# Interface mutations in a minibinder against a bacterial LexA repressor DNA-binding domain-containing protein

The binder covered a surface formed by helices and the C-terminal tail of its target, a bacterial LexA repressor DNA-binding domain-containing protein. This surface combined aromatic and aliphatic side chains with polar groups and exposed backbone. The binder was a helical miniprotein of 63 residues.

Target sequence: MAENLEKPGVPQPARQFTTKQGQYLAFIYNYTAINGRPPSEADMQRYFRTAPPNVHDMILRLDEGGWIERTPGQARSIRVLVPPEELPVLKA

Starting binder sequence: GWEEALEDALRRGLSREMAIQMILSQLRILLRKYAKKSPEKKERYEKEIEEVEKALAEEKAAQ

The two are predicted to dock like this:
Amino acid sequence: MAENLEKPGVPQPARQFTTKQGQYLAFIYNYTAINGRPPSEADMQRYFRTAPPNVHDMILRLDEGGWIERTPGQARSIRVLVPPEELPVLKA
Amino acid sequence: GWEEALEDALRRGLSREMAIQMILSQLRILLRKYAKKSPEKKERYEKEIEEVEKALAEEKAAQ
Repeated sequence: MAENLEKPGVPQPARQFTTKQGQYLAFIYNYTAINGRPPSEADMQRYFRTAPPNVHDMILRLDEGGWIERTPGQARSIRVLVPPEELPVLKA
Repeated sequence: GWEEALEDALRRGLSREMAIQMILSQLRILLRKYAKKSPEKKERYEKEIEEVEKALAEEKAAQ
């Protein structure tokens, strides 16, 4: 069978996001590619099995880090700025 | 393999169609990343993409 999907992001990407941040970025990118629109915060809560404040805090950190673009107060406005090739593979 | 990744996605509560689509999206990223760097990985990901595309078509036909 095919080799396992690649390990989570390499320590030296052009941007230095954490492993957990990389998982969110990968989710947002892949969700958007599949559905034609970004995930809601609720979609992220369900996928990552976490509470609304945790998702919101993560979004703020991703925005501060420069890895996403979004319109505050507008649902489904997140766009990943990291090139897809630099994103880690989503983990189980 | 990708079948194991499918099982993992189902455990997270994704529908089967969404899980297959997630795997396909990730394989396309991997293909772009390695197409010029590794002929072995390029061929492997192309083959896996074909397999997953067939699985997606079968899933949609079963809907």

No binding was measured; all structures and outcomes described here were computed predictions.

In the starting model, binder helix 2 lay across target Phe27, Tyr29, Asn30, Tyr31 and Ile34 and reached the tail between Pro84 and Leu90. Binder helix 1 and the following loop met target Tyr47, Arg49 and Ala92. Each candidate was made from, and compared with, the best design up to that point, termed the current lead.

## Arg12Leu and Gln21Met

Taken together, Arg12Leu and Gln21Met were a predicted loss for binding. In helix 1, binder Arg12 had rested against target Tyr47 and Ala92 and hydrogen-bonded to the backbone of both, while Gln21 in helix 2 had touched target Ile34. The candidate could not be placed reliably on the target. A leucine side chain cannot form those hydrogen bonds, but the effects of the two mutations were not separated.

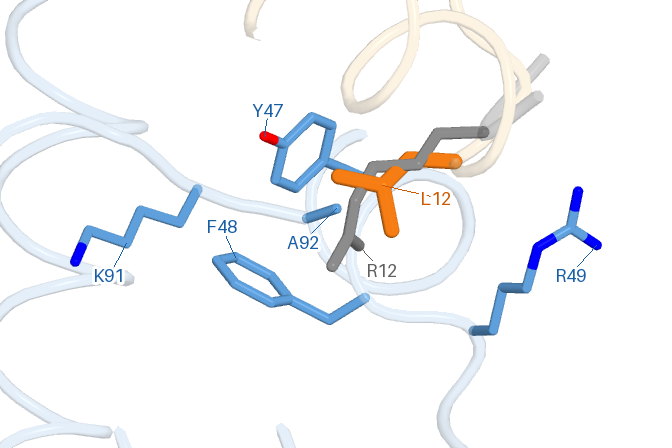
Binder Arg12Leu near target Tyr47 and Ala92, with the old side chain in gray, the new one in orange and target residues in blue. Each close-up shows one of several predicted models, with close polar atoms joined by dashes; only those that persist from model to model count as bonds in the text.

## Lys33Ile and Glu48Asp

Set against a candidate carrying Lys33Ile and Glu48Asp, the current lead was expected to remain the better binder. Binder Lys33 in helix 2 had only grazed target Glu85, as Glu48 in helix 3 had grazed target Met1. The candidate's binding mode was uncertain, and such marginal contacts did not explain the decline.

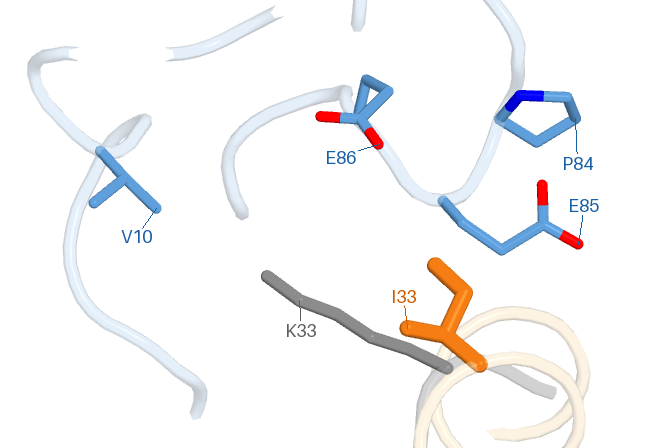
Binder Lys33Ile, superimposed on the earlier pose, near target Pro84, Glu85 and Glu86.

## Arg32Asn

After Arg32Asn, predicted affinity for the target was lower. Binder Arg32 in helix 2 had lain against target Glu85 and formed a salt bridge with it. No dependable complex emerged with asparagine, which is short and neutral, so loss of the charge pair was a plausible cause.

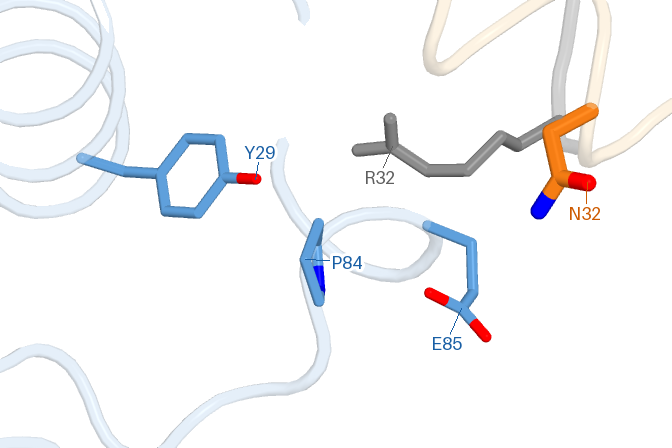
Binder Arg32Asn with target Tyr29, Pro84 and Glu85.

## Gln26Asp

As modelled, Gln26Asp was a setback for binding. Binder Gln26 in helix 2 had contacted target Val89 and Leu90 and hydrogen-bonded to the Leu90 backbone. The position of the aspartate was unresolved. Being shorter and lacking glutamine's amide donor, it was probably a poor partner for that backbone.

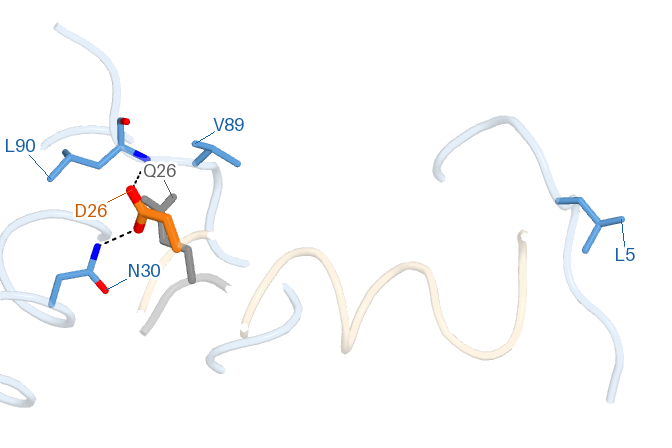
Binder Gln26Asp with target Asn30, Val89 and Leu90.

## Met22His

Had Met22His been adopted, the result was predicted to bind less well than the current lead. Binder Met22 in helix 2 had nestled among target Phe27, Asn30, Ile34 and Leu90. The candidate had no well-defined placement, and a rigid, polar imidazole presumably suited this largely hydrophobic patch less well than flexible methionine.

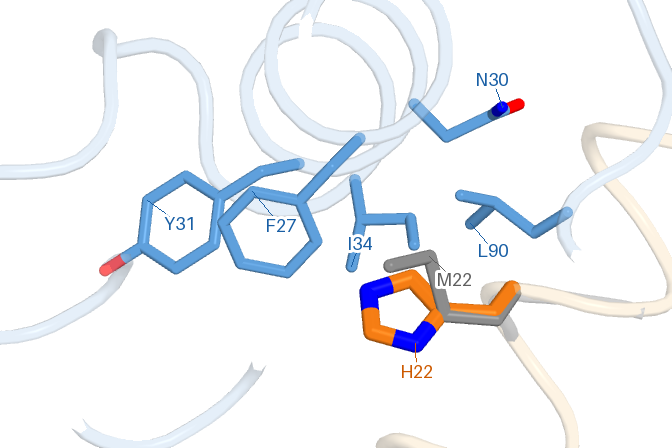
Binder Met22His, superimposed on the earlier pose, among target Phe27, Asn30, Ile34 and Leu90.

## Met18Phe

After Met18Phe, computed affinity was about the same. Both side chains at this helix 2 position lay against target Tyr31 and Ile34, suggesting that either a flexible or an aromatic hydrophobic group could cover them. The mutation was not carried forward.

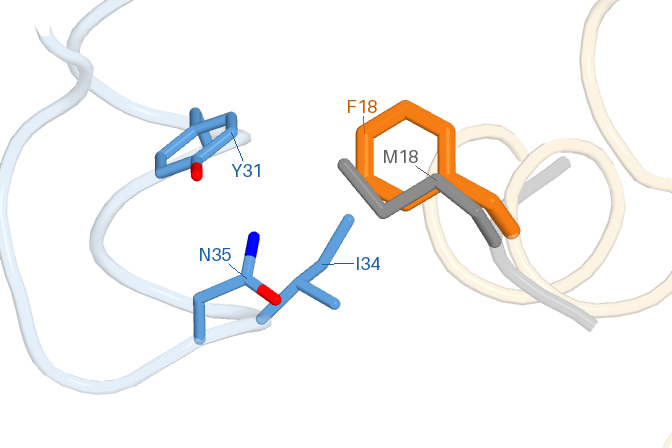
Binder Met18Phe with target Tyr31, Ile34 and Asn35.

## Tyr34His

Judged by the prediction, Tyr34His was a loss for binding. Binder Tyr34 in helix 2 had made no persistent contact with the target, and the histidine variant could not be positioned with confidence. The contacts offered no explanation.

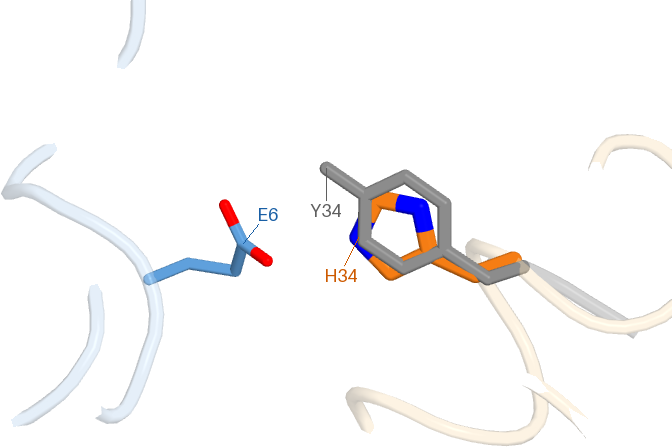
Binder Tyr34His, superimposed on the earlier pose, with target Glu6.

## Asp8Gln

Compared with the Asp8Gln candidate, the current lead was expected to bind better. Binder Asp8 in helix 1 had touched the target's last residue, Ala92, whereas glutamine gave no trustworthy arrangement. The mutation removed a negative charge and lengthened the side chain, but which change mattered was unclear. The starting design remained the current lead.

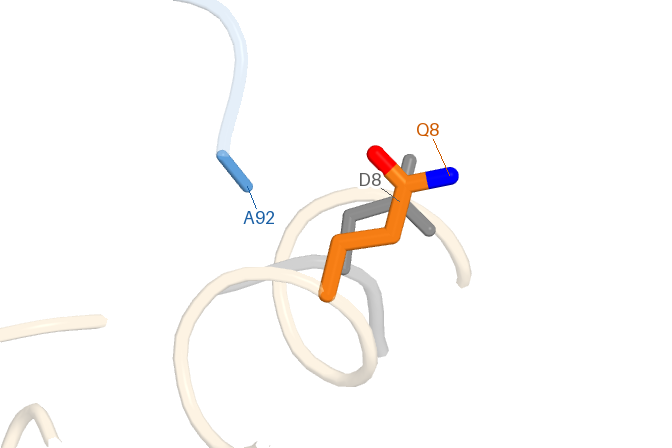
Binder Asp8Gln beside target Ala92.

## Gln21Lys

After Gln21Lys, predicted affinity was much higher, and the candidate became the current lead. Like glutamine, lysine lay against target Ile34, a contact compatible with its long aliphatic stem. New interactions appeared further along helix 2, where binder Ser25 now touched target Ile34 and binder Lys33 hydrogen-bonded to the backbone of target Glu85. The benefit may therefore have come from better seating of the whole helix.

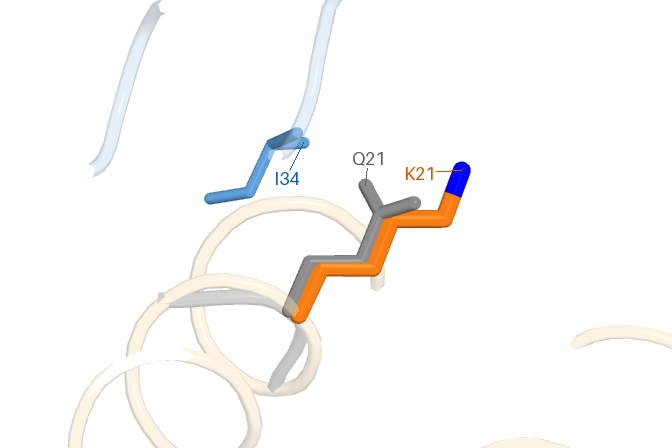
Binder Gln21Lys beside target Ile34.

## Lys33Arg

In the model, Lys33Arg was a large loss for binding. Binder Lys33 had rested on target Glu85 and bonded to its backbone, but the arginine variant had no reliable binding mode. Since the charge was preserved, the size or hydrogen-bonding geometry of lysine probably mattered.

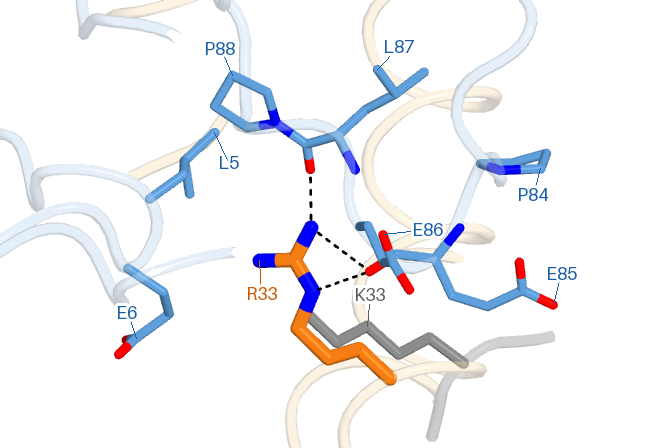
Binder Lys33Arg near the target segment from Pro84 to Pro88.

## Leu30Ile

Had Leu30Ile gone ahead, the result was predicted to fall far short of the current lead. Binder Leu30 in helix 2 had contacted target Val89, and no convincing complex was obtained with isoleucine. Branching closer to the backbone may have disturbed local packing or the helix itself, despite the similar hydrophobicity.

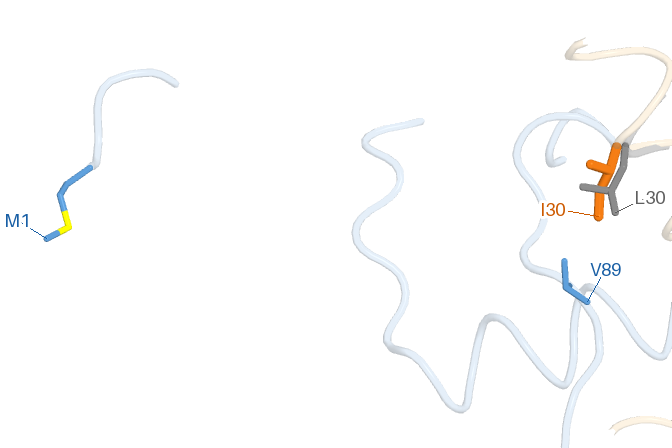
Binder Leu30Ile with target Met1 and Val89.

## Ile23Val

After Ile23Val, computed affinity was much higher, and the mutation joined Gln21Lys in the current lead. Neither side chain at this helix 2 position engaged the target consistently, so direct contacts did not account for the gain. Removing a methylene group may have altered packing within the binder.

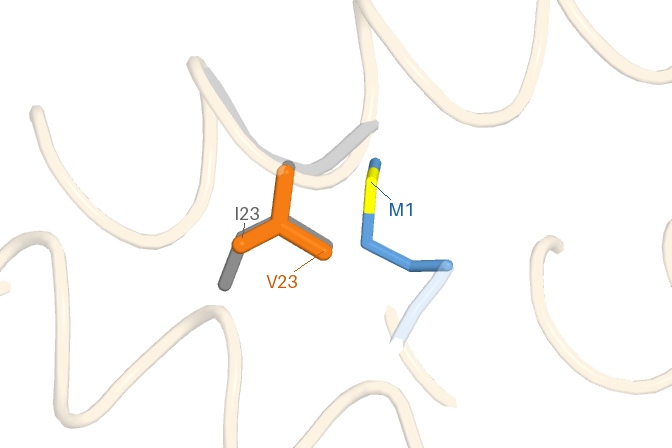
Binder Ile23Val with target Met1.

## Arg11Tyr and Arg32Lys

As a pair, Arg11Tyr and Arg32Lys were a predicted gain for binding, and both entered the current lead. In helix 1, binder Tyr11 kept the hydrogen bond to target Arg49, which was made through the binder backbone. Binder Lys32 preserved both the packing and the salt bridge with target Glu85, consistent with a preference for positive charge there. The unchanged contacts did not explain the improvement, and neither mutation could be credited alone.

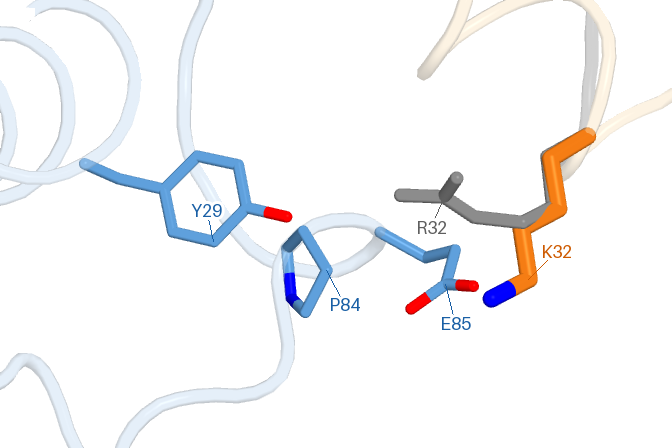
Binder Arg32Lys with target Tyr29, Pro84 and Glu85.

## Gly13Trp and Gln26Ser

Against a candidate with Gly13Trp and Gln26Ser, the current lead was expected to be by far the better binder. Binder Gly13, in the loop after helix 1, had just brushed target Arg49, while Gln26 had contacted target Leu90 and bonded to its backbone. The candidate's placement was uncertain. Tryptophan may have strained the loop, or serine may have been too short to reach the tail.

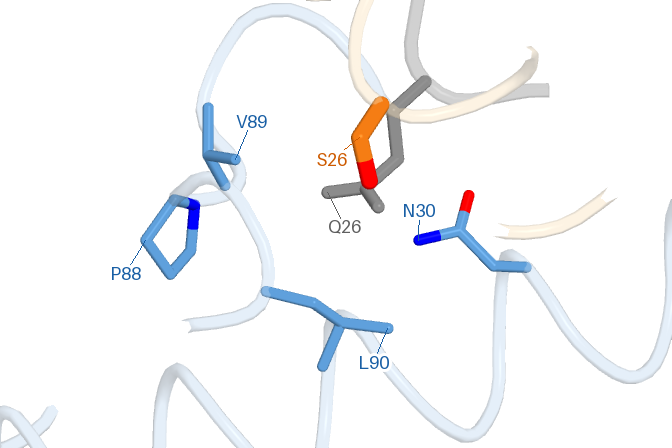
Binder Gln26Ser with target Asn30, Pro88, Val89 and Leu90.

## Gln26Ile

After Gln26Ile, predicted affinity was much lower. The binder adopted a different pose, in which Ile26 lacked the hydrogen bond to the target Leu90 backbone and sat among target Phe27, Asn30, Tyr31, Ile34 and Leu90. This was largely the patch that binder Met22 occupied in the current lead. Broader hydrophobic contact at one position apparently did not compensate for losing the original arrangement.

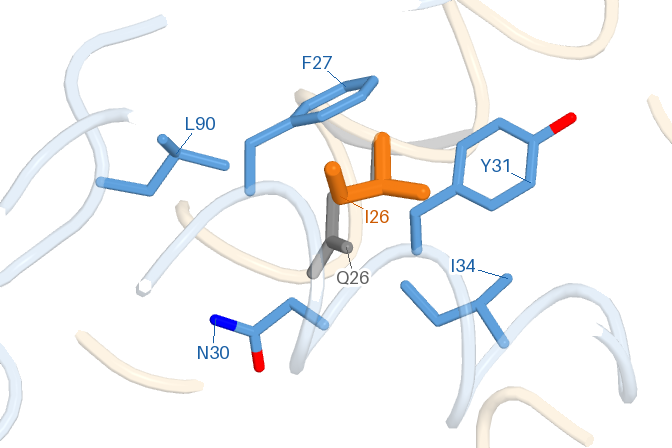
Binder Gln26Ile, with the old binder superimposed on the new pose, among target Phe27, Asn30, Tyr31, Ile34 and Leu90.

## Asp8Gln and Arg12Leu

As computed, Asp8Gln with Arg12Leu was a large loss for binding. In the current lead, binder Asp8 touched target Ala92, and Arg12 lay against target Tyr47 and Ala92, now without its earlier hydrogen bonds. The candidate yielded no dependable complex. Both mutations had appeared in earlier unfavorable candidates, but only Asp8Gln had been tested alone, so the contribution of Arg12Leu remained unknown.

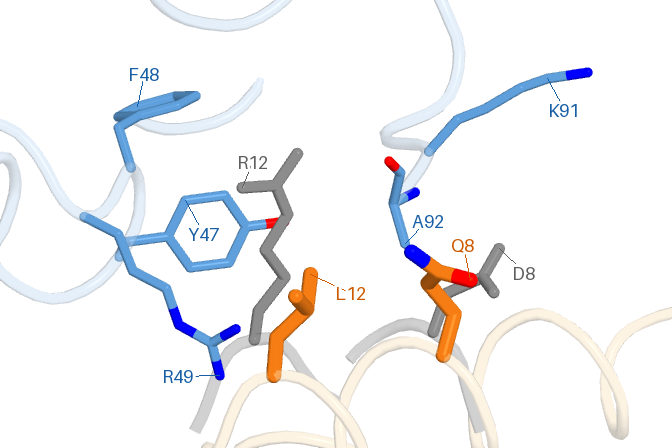
Binder Arg12Leu and Asp8Gln, superimposed on the earlier pose, near target Tyr47, Lys91 and Ala92.

## Tyr11Phe and Ser25Asp

After Tyr11Phe and Ser25Asp, modelled affinity was much lower. Binder Tyr11 had bonded through its backbone to target Arg49, while Ser25 had hydrogen-bonded to target Asn30 and touched target Ile34. The new contacts could not be assigned reliably. Phenylalanine retains the backbone groups, so a larger, charged aspartate beside target Ile34 seemed the likelier cause, although no candidate isolated it.

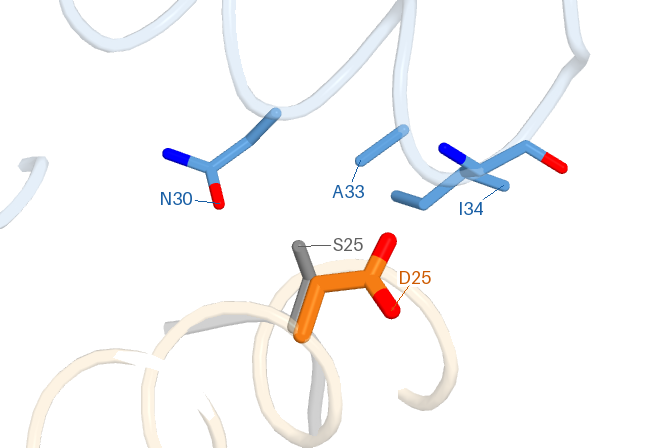
Binder Ser25Asp, superimposed on the earlier pose, with target Asn30, Ala33 and Ile34.

## Arg11Tyr, Gln21Lys, Ile23Val and Arg32Lys combined

The best design overall carried Arg11Tyr, Gln21Lys, Ile23Val and Arg32Lys. It was predicted to bind far better than the starting design, and its interface was modelled with confidence.

Final binder sequence: GWEEALEDALYRGLSREMAIKMVLSQLRILLKKYAKKSPEKKERYEKEIEEVEKALAEEKAAQ

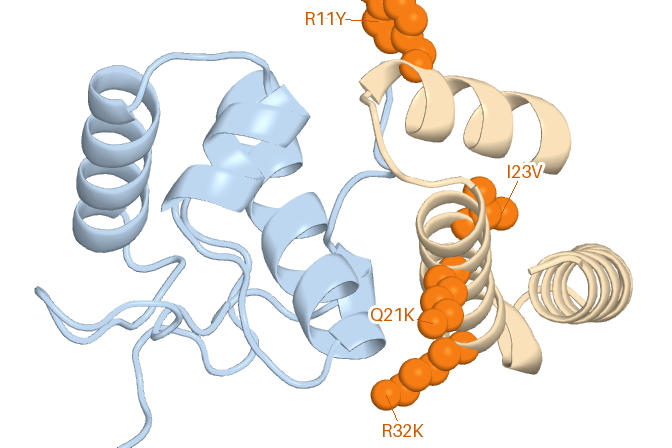
The final complex, with the target in pale blue, the binder in pale orange and side chains that differ from the start as orange spheres.

The predictions favored a binder with a hydrophobic center flanked by polar contacts. Binder Met22 covered target Phe27, Asn30, Ile34 and Leu90, while methionine or phenylalanine at binder position 18 covered target Tyr31 and Ile34. Binder Leu14 on target Tyr47 and binder Ile29 on target Tyr29 and Pro84 extended this packing, although neither was varied.

Around that center, the favored binder had lysine at 21 against target Ile34, a small serine at 25 bonding to target Asn30, and glutamine at 26 reaching the target Leu90 backbone. Target Glu85 was met by a positive side chain at binder position 32 and by lysine at 33. In helix 1, binder Asp8 and Arg12 together covered target Ala92 and Tyr47, and position 11 engaged target Arg49 through its backbone.

In the binder, the predictions disfavored histidine at 22, aspartate or isoleucine at 26, asparagine at 32, arginine at 33 and glutamine at 8, with less direct evidence against aspartate at 25 and leucine at 12. They also favored valine over isoleucine at 23, leucine over isoleucine at 30 and tyrosine over histidine at 34, although none of these binder positions made a steady target contact in the final model.